# Shaping a nanobody against ParE

A glutamate sits on a helix of the plasmid stabilization system protein ParE, from Pseudomonadota, with a phenylalanine beside it and an arginine one turn away. This mix of acidic, aromatic and basic side chains is part of the surface that our target offers to a 118-residue nanobody. All structures and binding effects described here come from computer prediction, and none has been measured.

Target sequence: MELRIHPAAEHELDEALNWCKAHYGQRASTRLRLQFERAGELLMTHPELGSPAPTQARQLPLRRYPFTLIYRIDGAVIHVLAVMHQRRKPGYWDERK

Starting nanobody: EVQLVESGGGLVQAGGSLRLSCAASGSIDRILSQRWYRQAPGKQRELVASINEDGNTKYVDSVKGRFTISRDNAENTLYLQMNSLKPEDTAVYYCWDLRRPDELAMYWGQGTQVTVSS

A model of the two together, with the target as the first chain:
């Protein structure tokens, strides 16, 4: 089982980490990164854990942060398509493959 | 593509030692984080030890002083030295990588069984 992060989702993660650092400090940003990593571990063990999302995707909220992982299951690979801030419109990741 | 293969597990008496290895096939490009997890029968998979890109290590309290995580970048291999083993260390041990061969990716190994008899 592997999990791959789309380059656009990696960019969104970096933006989220920078925003978190700027508003809440380095300690909070480090915790957000750990939450992302642990969510990835969890999905690789339990791919169906997230709930349905538009465009045949699934979503898993990051606990205590305003971000949601958007992903698709493709056989033995999980593709993380977005690290979505809660204020974004669902489905904006549609062209990401 | 990266595949992780754990080895070095087995049956050992309490107080004994084992060295686990996790060999990665593929590029040894940027490794961001590597970890050992374990899962005992009927329990959730738990973190045991981690090593980050800078070489900084962390351990769960129950293994501090007994277990040592390390890596050999030339051999693309992660290690877990387990000393003073206890029956409660009995579990399947998994390696986990966060790295960037072409894109950022996470990988699980298949696991290696460690059994510590009293």
């Amino acid at each position: 089982m592997e999990l791959r992060i789309h380059p656009a989702a990696e960019h969104e993660l970096d933006e989220a980490l920078n925003w978190c650092k700027a508003h809440y400090g380095q300690r909070a940003s480090t915790r957000l990164r750990l939450q992302f990593e642990r969510a990835g571990e969890l999905l690789m063990t339990h791919p169906e854990l997230g709930s349905p999302a538009p465009t045949q995707a699934r979503q898993l909220p990051l606990r205590r942060y305003p971000f949601t992982l958007i992903y698709r299951i493709d056989g033995a690979v999980i593709h993380v398509l977005a690290v979505m801030h809660q204020r974004r419109k669902p489905g904006y990741w549609d062209e990401r493959k | 593509e990266v595949q992780l293969v754990e080895s070095g597990g087995g049956l050992v008496q309490a107080g004994g030692s084992l060295r686990l290895s996790c060999a990665a096939s593929g590029s040894i490009d940027r490794i961001l984080s590597q970890r050992w997890y374990r899962q005992a029968p009927g329990k959730q998979r738990e973190l045991v030890a981690s090593i980050n890109e800078d070489g900084n290590t962390k351990y769960v309290d129950s293994v501090k002083g007994r277990f040592t995580i390390s890596r050999d970048n030339a051999e693309n291999t992660l290690y877990l030295q387990m000393n003073s083993l206890k029956p409660e260390d009995t579990a399947v041990y998994y390696c986990w990588d966060l790295r960037r061969p072409d894109e950022l990716a996470m990988y699980w190994g298949q696991g290696t069984q460690v059994t510590v008899s009293s």

Numbering is sequential along each chain and follows no antibody scheme. Substitutions are always in the nanobody, and each variant is compared with the working design, the best one so far.

## The CDR1 and CDR3 loops

The starting nanobody has no reliably modelled position on ParE, so its residues have no known partners. We begin in CDR1 with R to G at position 35. The variant is predicted to bind more weakly, and it too lacks a dependable placement. Glycine gives up a charge and loosens the backbone, but no contact explains the result.

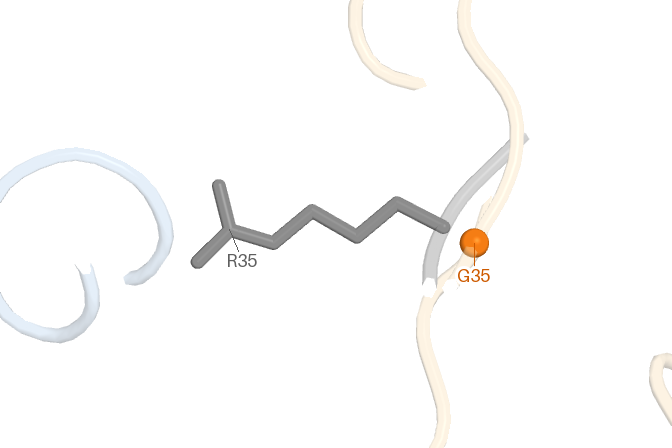
R to G at position 35, the old binder overlaid on the new pose, with no target residue near enough to draw; close-ups show old side chains in gray, new ones in orange and target residues in blue. In every panel, a dashed line is a polar contact in that particular model; the text goes by what most predictions agree on, which may be fewer bonds.

In CDR3, R to L at position 100 exchanges a positive charge for a hydrophobic side chain. It comes out behind in the prediction, with the binding site still undefined.

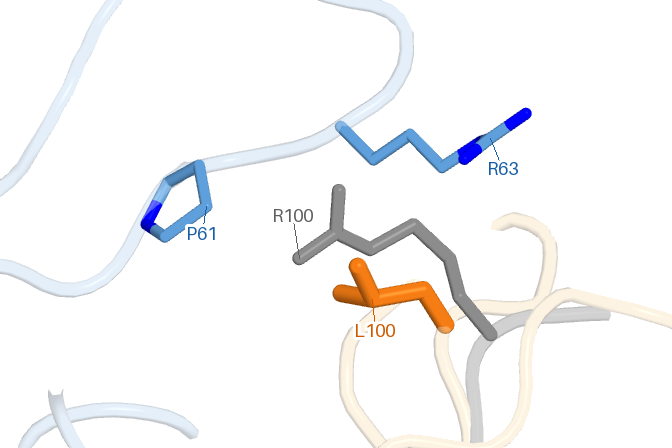
R to L at position 100 in an overlay, with target P61 and R63.

Three CDR3 substitutions come together: L to I at position 98, E to P at position 103 and L to Y at position 104. Predicted binding weakens. Proline restricts the loop and tyrosine adds bulk, but the docking is too uncertain to implicate either.

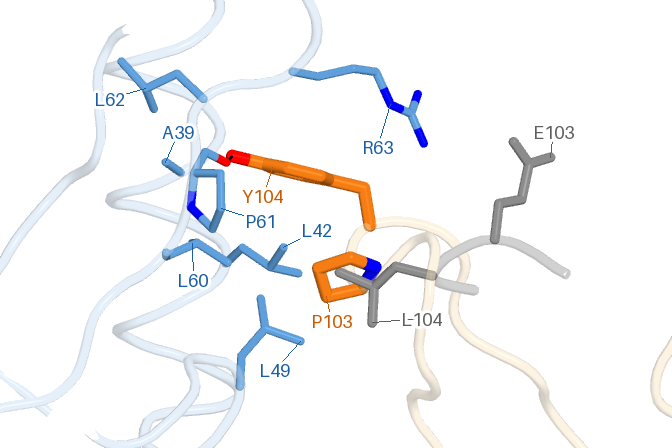
The substitutions at positions 103 and 104 in an overlay, with target residues including L60, P61, L62 and R63.

The far end of CDR3 becomes more polar with L to R at position 104, M to H at position 106 and Y to N at position 107. This variant also falls behind in the prediction and finds no settled site.

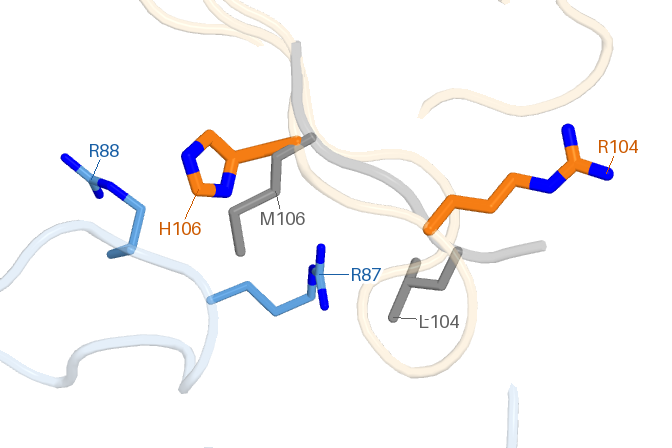
The substitutions at positions 104 and 106 in an overlay, with target R87 and R88.

On its own, Y to E at position 107 replaces an aromatic ring with an acid. Binding is expected to be weaker, and the model offers no trustworthy contacts to say why.

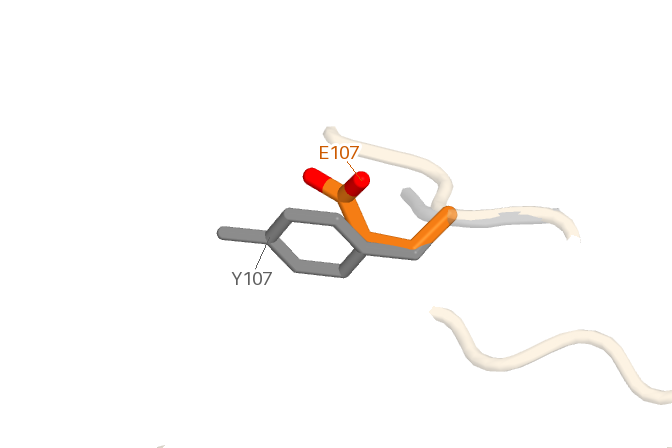
Y to E at position 107 in an overlay, with no target residue close enough to draw.

Another variant pairs L to R at position 104 with M to I at position 106, which keeps that position hydrophobic. The prediction puts it behind the start, again without a firm placement.

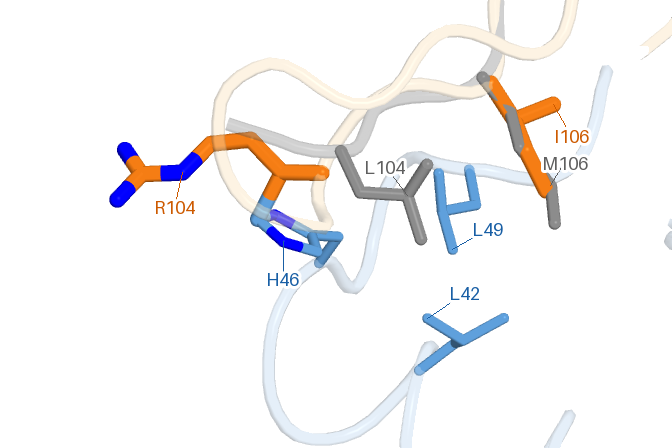
The substitutions at positions 104 and 106 in an overlay, with target L42, H46 and L49.

L to R at position 104 is then combined with R to K at position 35, a swap that preserves charge. The pair is predicted to bind more weakly and remains unplaced. Arginine at 104 has now accompanied several setbacks, though never alone.

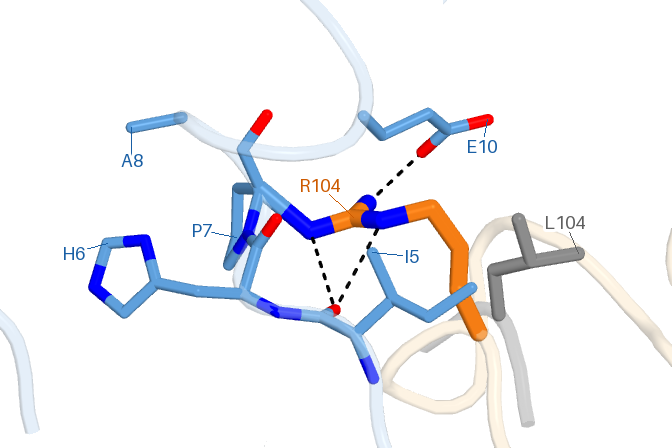
L to R at position 104, with target I5, H6, P7, A8 and E10.

R to S at position 100 and L to A at position 104 shorten two side chains, alongside M to I at position 106. The variant comes out behind in the prediction, with no clear docking to interpret.

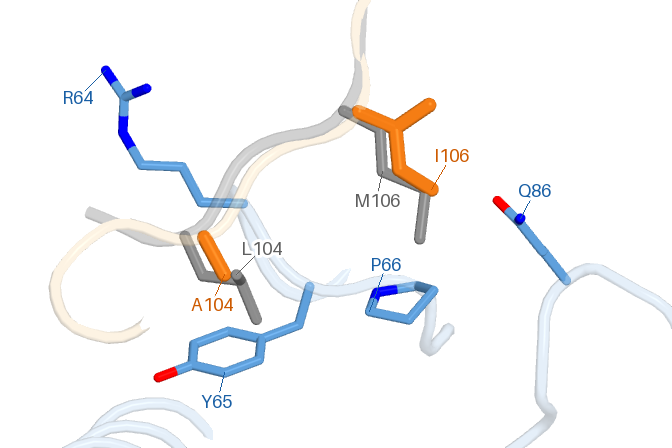
The substitutions at positions 104 and 106 in an overlay, with target R64, Y65, P66 and Q86.

W to R at position 96, R to I at position 100 and L to I at position 104 move a positive charge toward the base of CDR3. Computed binding is weaker, and the complex stays unresolved.

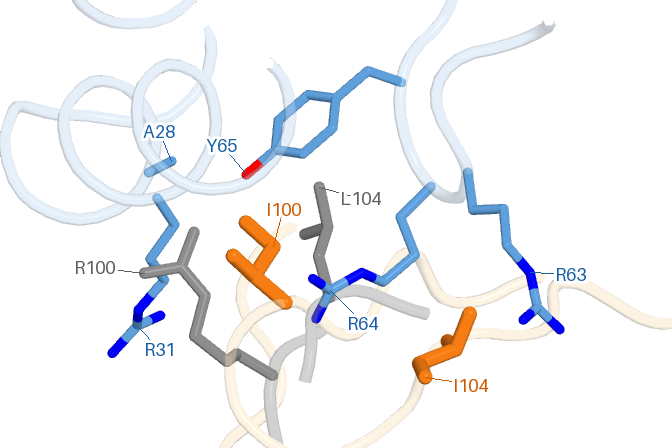
The substitutions at positions 100 and 104 in an overlay, with target residues including R31, R63, R64 and Y65.

Y to S at position 107 keeps a hydroxyl and discards the ring. It too is predicted to bind more weakly, without a credible placement, so the starting sequence remains the working design.

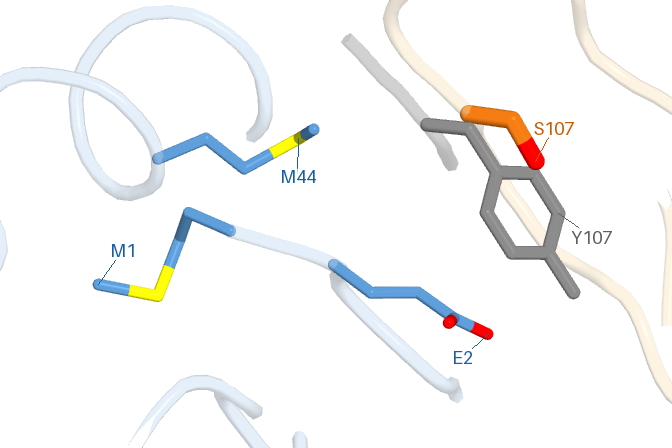
Y to S at position 107, with target M1, E2 and M44.

## CDR1 and its neighbors

The next variant combines S to T at position 33 and Q to M at position 34, both in CDR1, with R to I at position 99 in CDR3. None of the old residues has a known partner. The modelled interface improves greatly, and all three substitutions enter the working design.

The nanobody now has a defined position, in which its T33 hydrogen-bonds to target E37, the helix glutamate, and rests against it. Threonine keeps the hydroxyl of serine and adds a methyl group, which suits both jobs. M34 and I99 make no lasting contact with ParE, though they may shape the loops. The gain belongs to the three together.

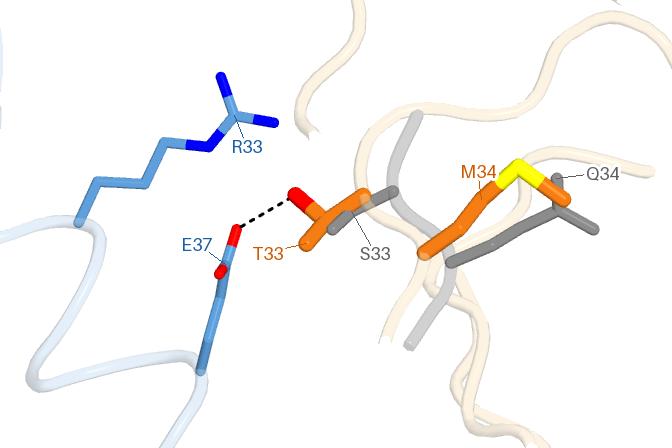
S to T at position 33 and Q to M at position 34, with target R33 and E37.

In this arrangement the nanobody's R35 forms a salt bridge with target E37. With R to P at position 35, predicted binding becomes far weaker and the defined placement is lost. Proline cannot pair with a carboxylate and may also distort the backbone. Glycine and lysine were tried here only in the unplaced starting design, so they say little about this bridge.

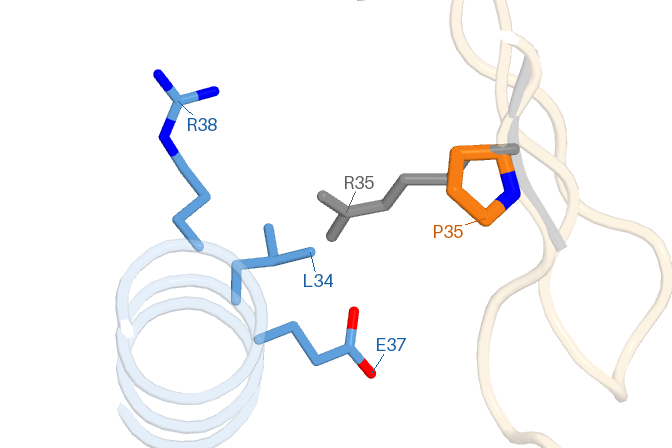
R to P at position 35, laid onto the earlier design's pose, with target L34, E37 and R38.

## CDR3 and the target's N-terminal segment

The nanobody's R100 makes a salt bridge with a second target glutamate, E10. R to K at position 100 keeps the charge on a slimmer side chain. This variant is predicted to bind far more tightly and becomes the working design.

K100 retains the bridge, while the nanobody's R30 gains its own bridge to E10 and its E103 settles against target P7. Lysine's smaller tip may let the surrounding loops fit better. Two side chains with the same charge need not be interchangeable.

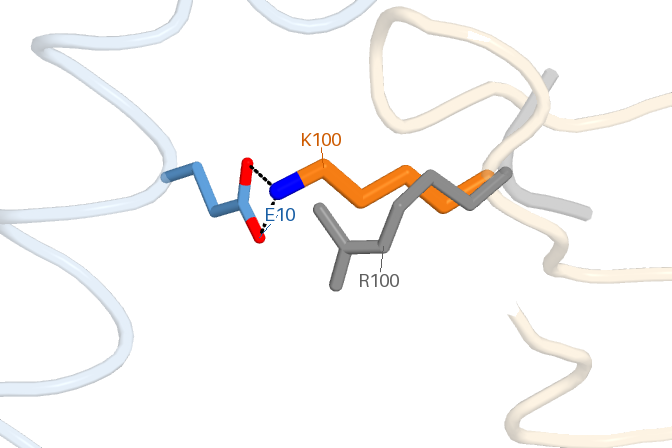
R to K at position 100, with target E10.

Next come E to P at position 103, where the glutamate lies against target P7, and Y to F at position 107, where the tyrosine lies against target E2. The modelled interface deteriorates sharply. F107 still meets E2, but P103 only grazes target R4 and I5, and the bridge from nanobody R30 to E10 disappears. Proline may force an awkward loop shape, although the missing tyrosine hydroxyl could also matter.

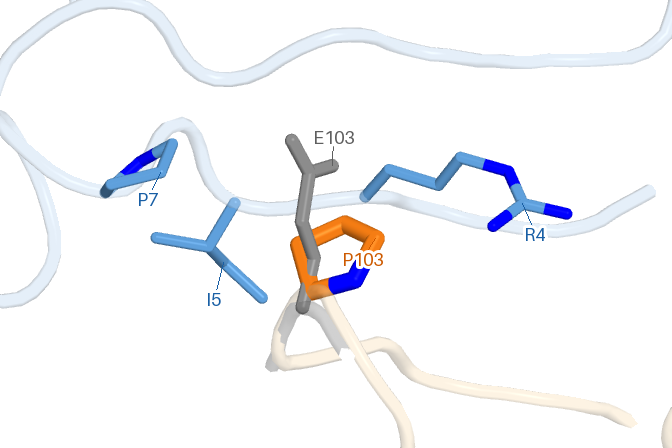
E to P at position 103, with target R4, I5 and P7.

E to A at position 53 alters a CDR2 residue that forms a salt bridge with target R33. It comes with E to L at position 103, again replacing the residue beside P7. The pair comes out far behind in the prediction. L103 maintains the contact with P7, whereas A53 has no stable partner. The lost bridge is the likelier cause, though it is not tested alone.

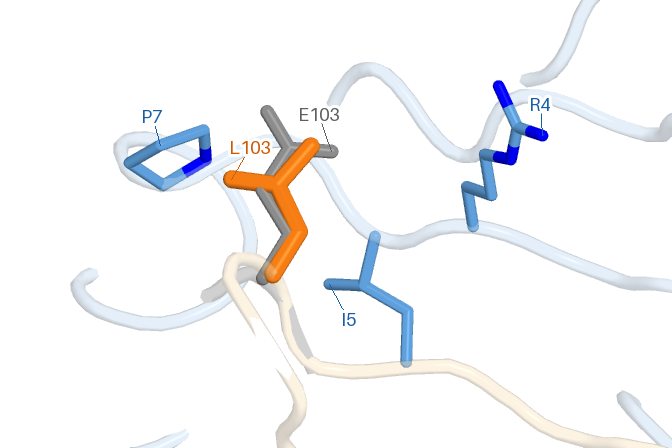
E to L at position 103, with target R4, I5 and P7.

## CDR3 between the strand and the helix

The nanobody's L98 leans on target E37, while its neighbor I99 has no persistent contact. A variant makes L to F at position 98 and I to L at position 99. It is predicted to bind far more weakly and can no longer be placed reliably, which leaves no new contacts to tell the two substitutions apart.

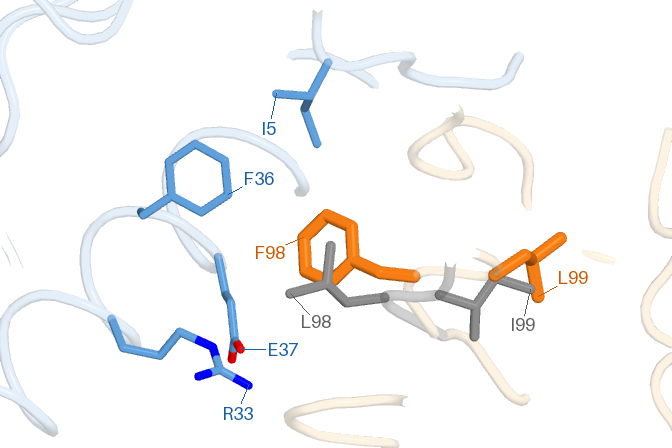
The substitutions at positions 98 and 99, laid onto the earlier design's pose, with target I5, R33, F36 and E37.

L to F at position 98, replacing the same leucine by E37, is now paired with E to I at position 103, replacing the glutamate by P7. The modelled interface improves, and both substitutions are carried forward.

F98 touches target I5 and F36 as well as E37, so its ring spans hydrophobic side chains from the strand and the helix. I103 lies against target R4. This added packing plausibly outweighs the loss of the bridge from nanobody R30 to E10, though neither substitution is isolated. Since F98 is tolerated here, the previous setback points toward L99 or its combination with F98. The branched isoleucine at 99 may support the loop without touching ParE.

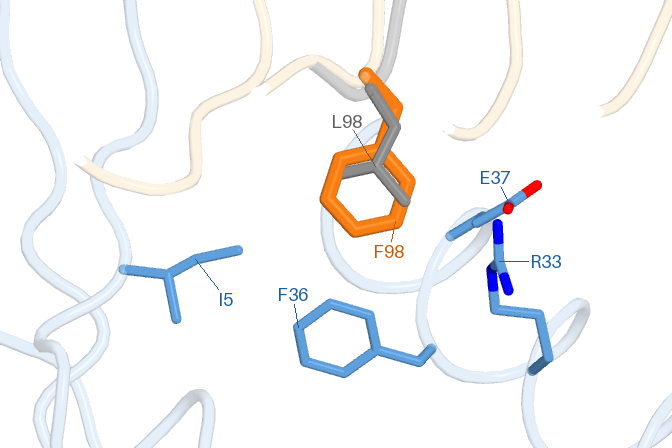
L to F at position 98, with target I5, R33, F36 and E37.

Three reversions follow: T to S at position 33, K to R at position 100 and I to E at position 103. Beforehand, nanobody T33 hydrogen-bonds to target R33 and E37 and nestles against E37, K100 both lies along and bridges to E10, and I103 contacts R4. The variant comes out behind in the prediction.

S33 keeps only the hydrogen bond to E37, and R100 only the salt bridge, while E103 shifts to target I5 and P7. The bridge from R30 returns, and nanobody L32 gains a backbone hydrogen bond to target R33. These polar gains apparently fail to repay the close fit lost at positions 33 and 100.

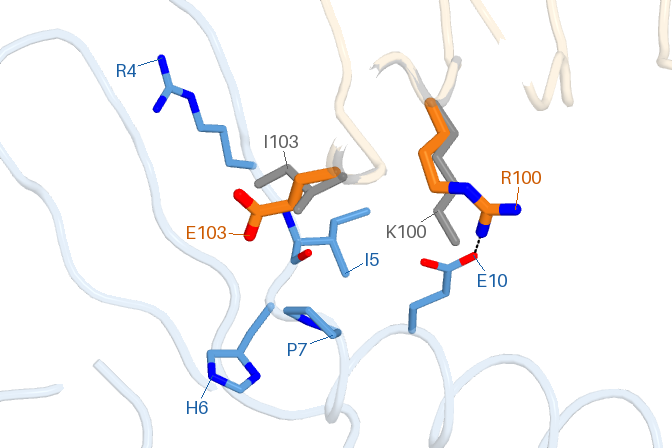
K to R at position 100 and I to E at position 103, with target R4, I5, H6, P7 and E10.

Another variant makes K to Y at position 100, L to V at position 104 and Y to W at position 107. K100 is the partner of target E10, and Y107 lies against target E2. L104 touches I5 and E10, and its backbone hydrogen-bonds to that of I5. Predicted binding is far weaker, and the placement dissolves. Losing the charge opposite E10 is a plausible cause, but the shorter valine and bulkier tryptophan may contribute.

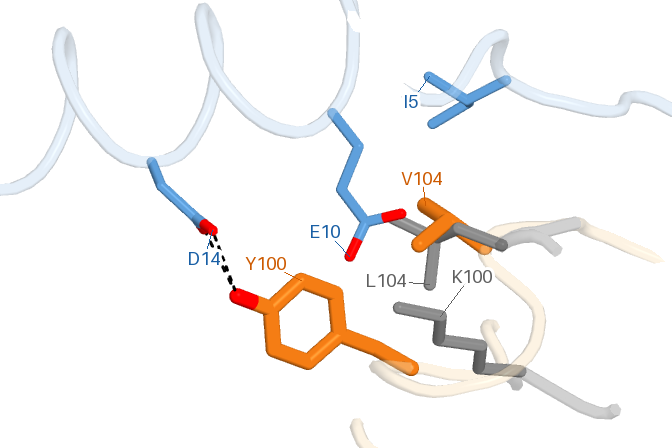
K to Y at position 100 and L to V at position 104, with target I5, E10 and D14.

## The whole interface

The best design overall carries T33, M34, F98, I99, K100 and I103. It is predicted to bind far more tightly than the start, through a confidently modelled interface.

Final nanobody: EVQLVESGGGLVQAGGSLRLSCAASGSIDRILTMRWYRQAPGKQRELVASINEDGNTKYVDSVKGRFTISRDNAENTLYLQMNSLKPEDTAVYYCWDFIKPDILAMYWGQGTQVTVSS

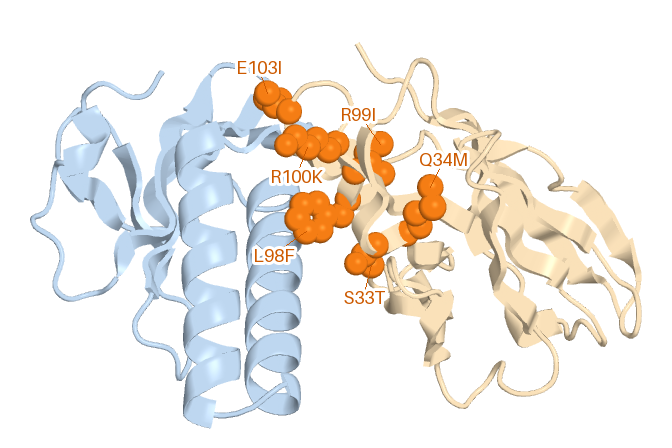
The final complex, with the target in pale blue, the binder in pale orange and side chains that differ from the start as orange spheres.

The predictions favor a binder that surrounds target E37, using threonine at position 33 for a hydrogen bond, arginine at 35 for a salt bridge, and the rings of W96 and F98 for packing. They also favor opposite charges on either side, with lysine at 100 for target E10 and glutamate at 53 for target R33.

Along the target's first strand, the model pairs the backbones of nanobody L104 and M106 with I5 and L3, while I103 and A105 lie against R4, and Y107 against E2. Hydrophobic side chains suit the space between strand and helix, where F98 covers target I5 and F36, and M106 reaches L3, F36, G40 and M44. The framework completes the site, with Y37 hydrogen-bonding to target E41 and W108 resting on E41 and M44.

The predictions disfavor proline at position 35 and, on the evidence of combined substitutions, proline at 103, leucine at 99 and removal of the charge at 53 or 100. What they favor is charge pairing backed by close packing, with the loop-supporting residues left intact.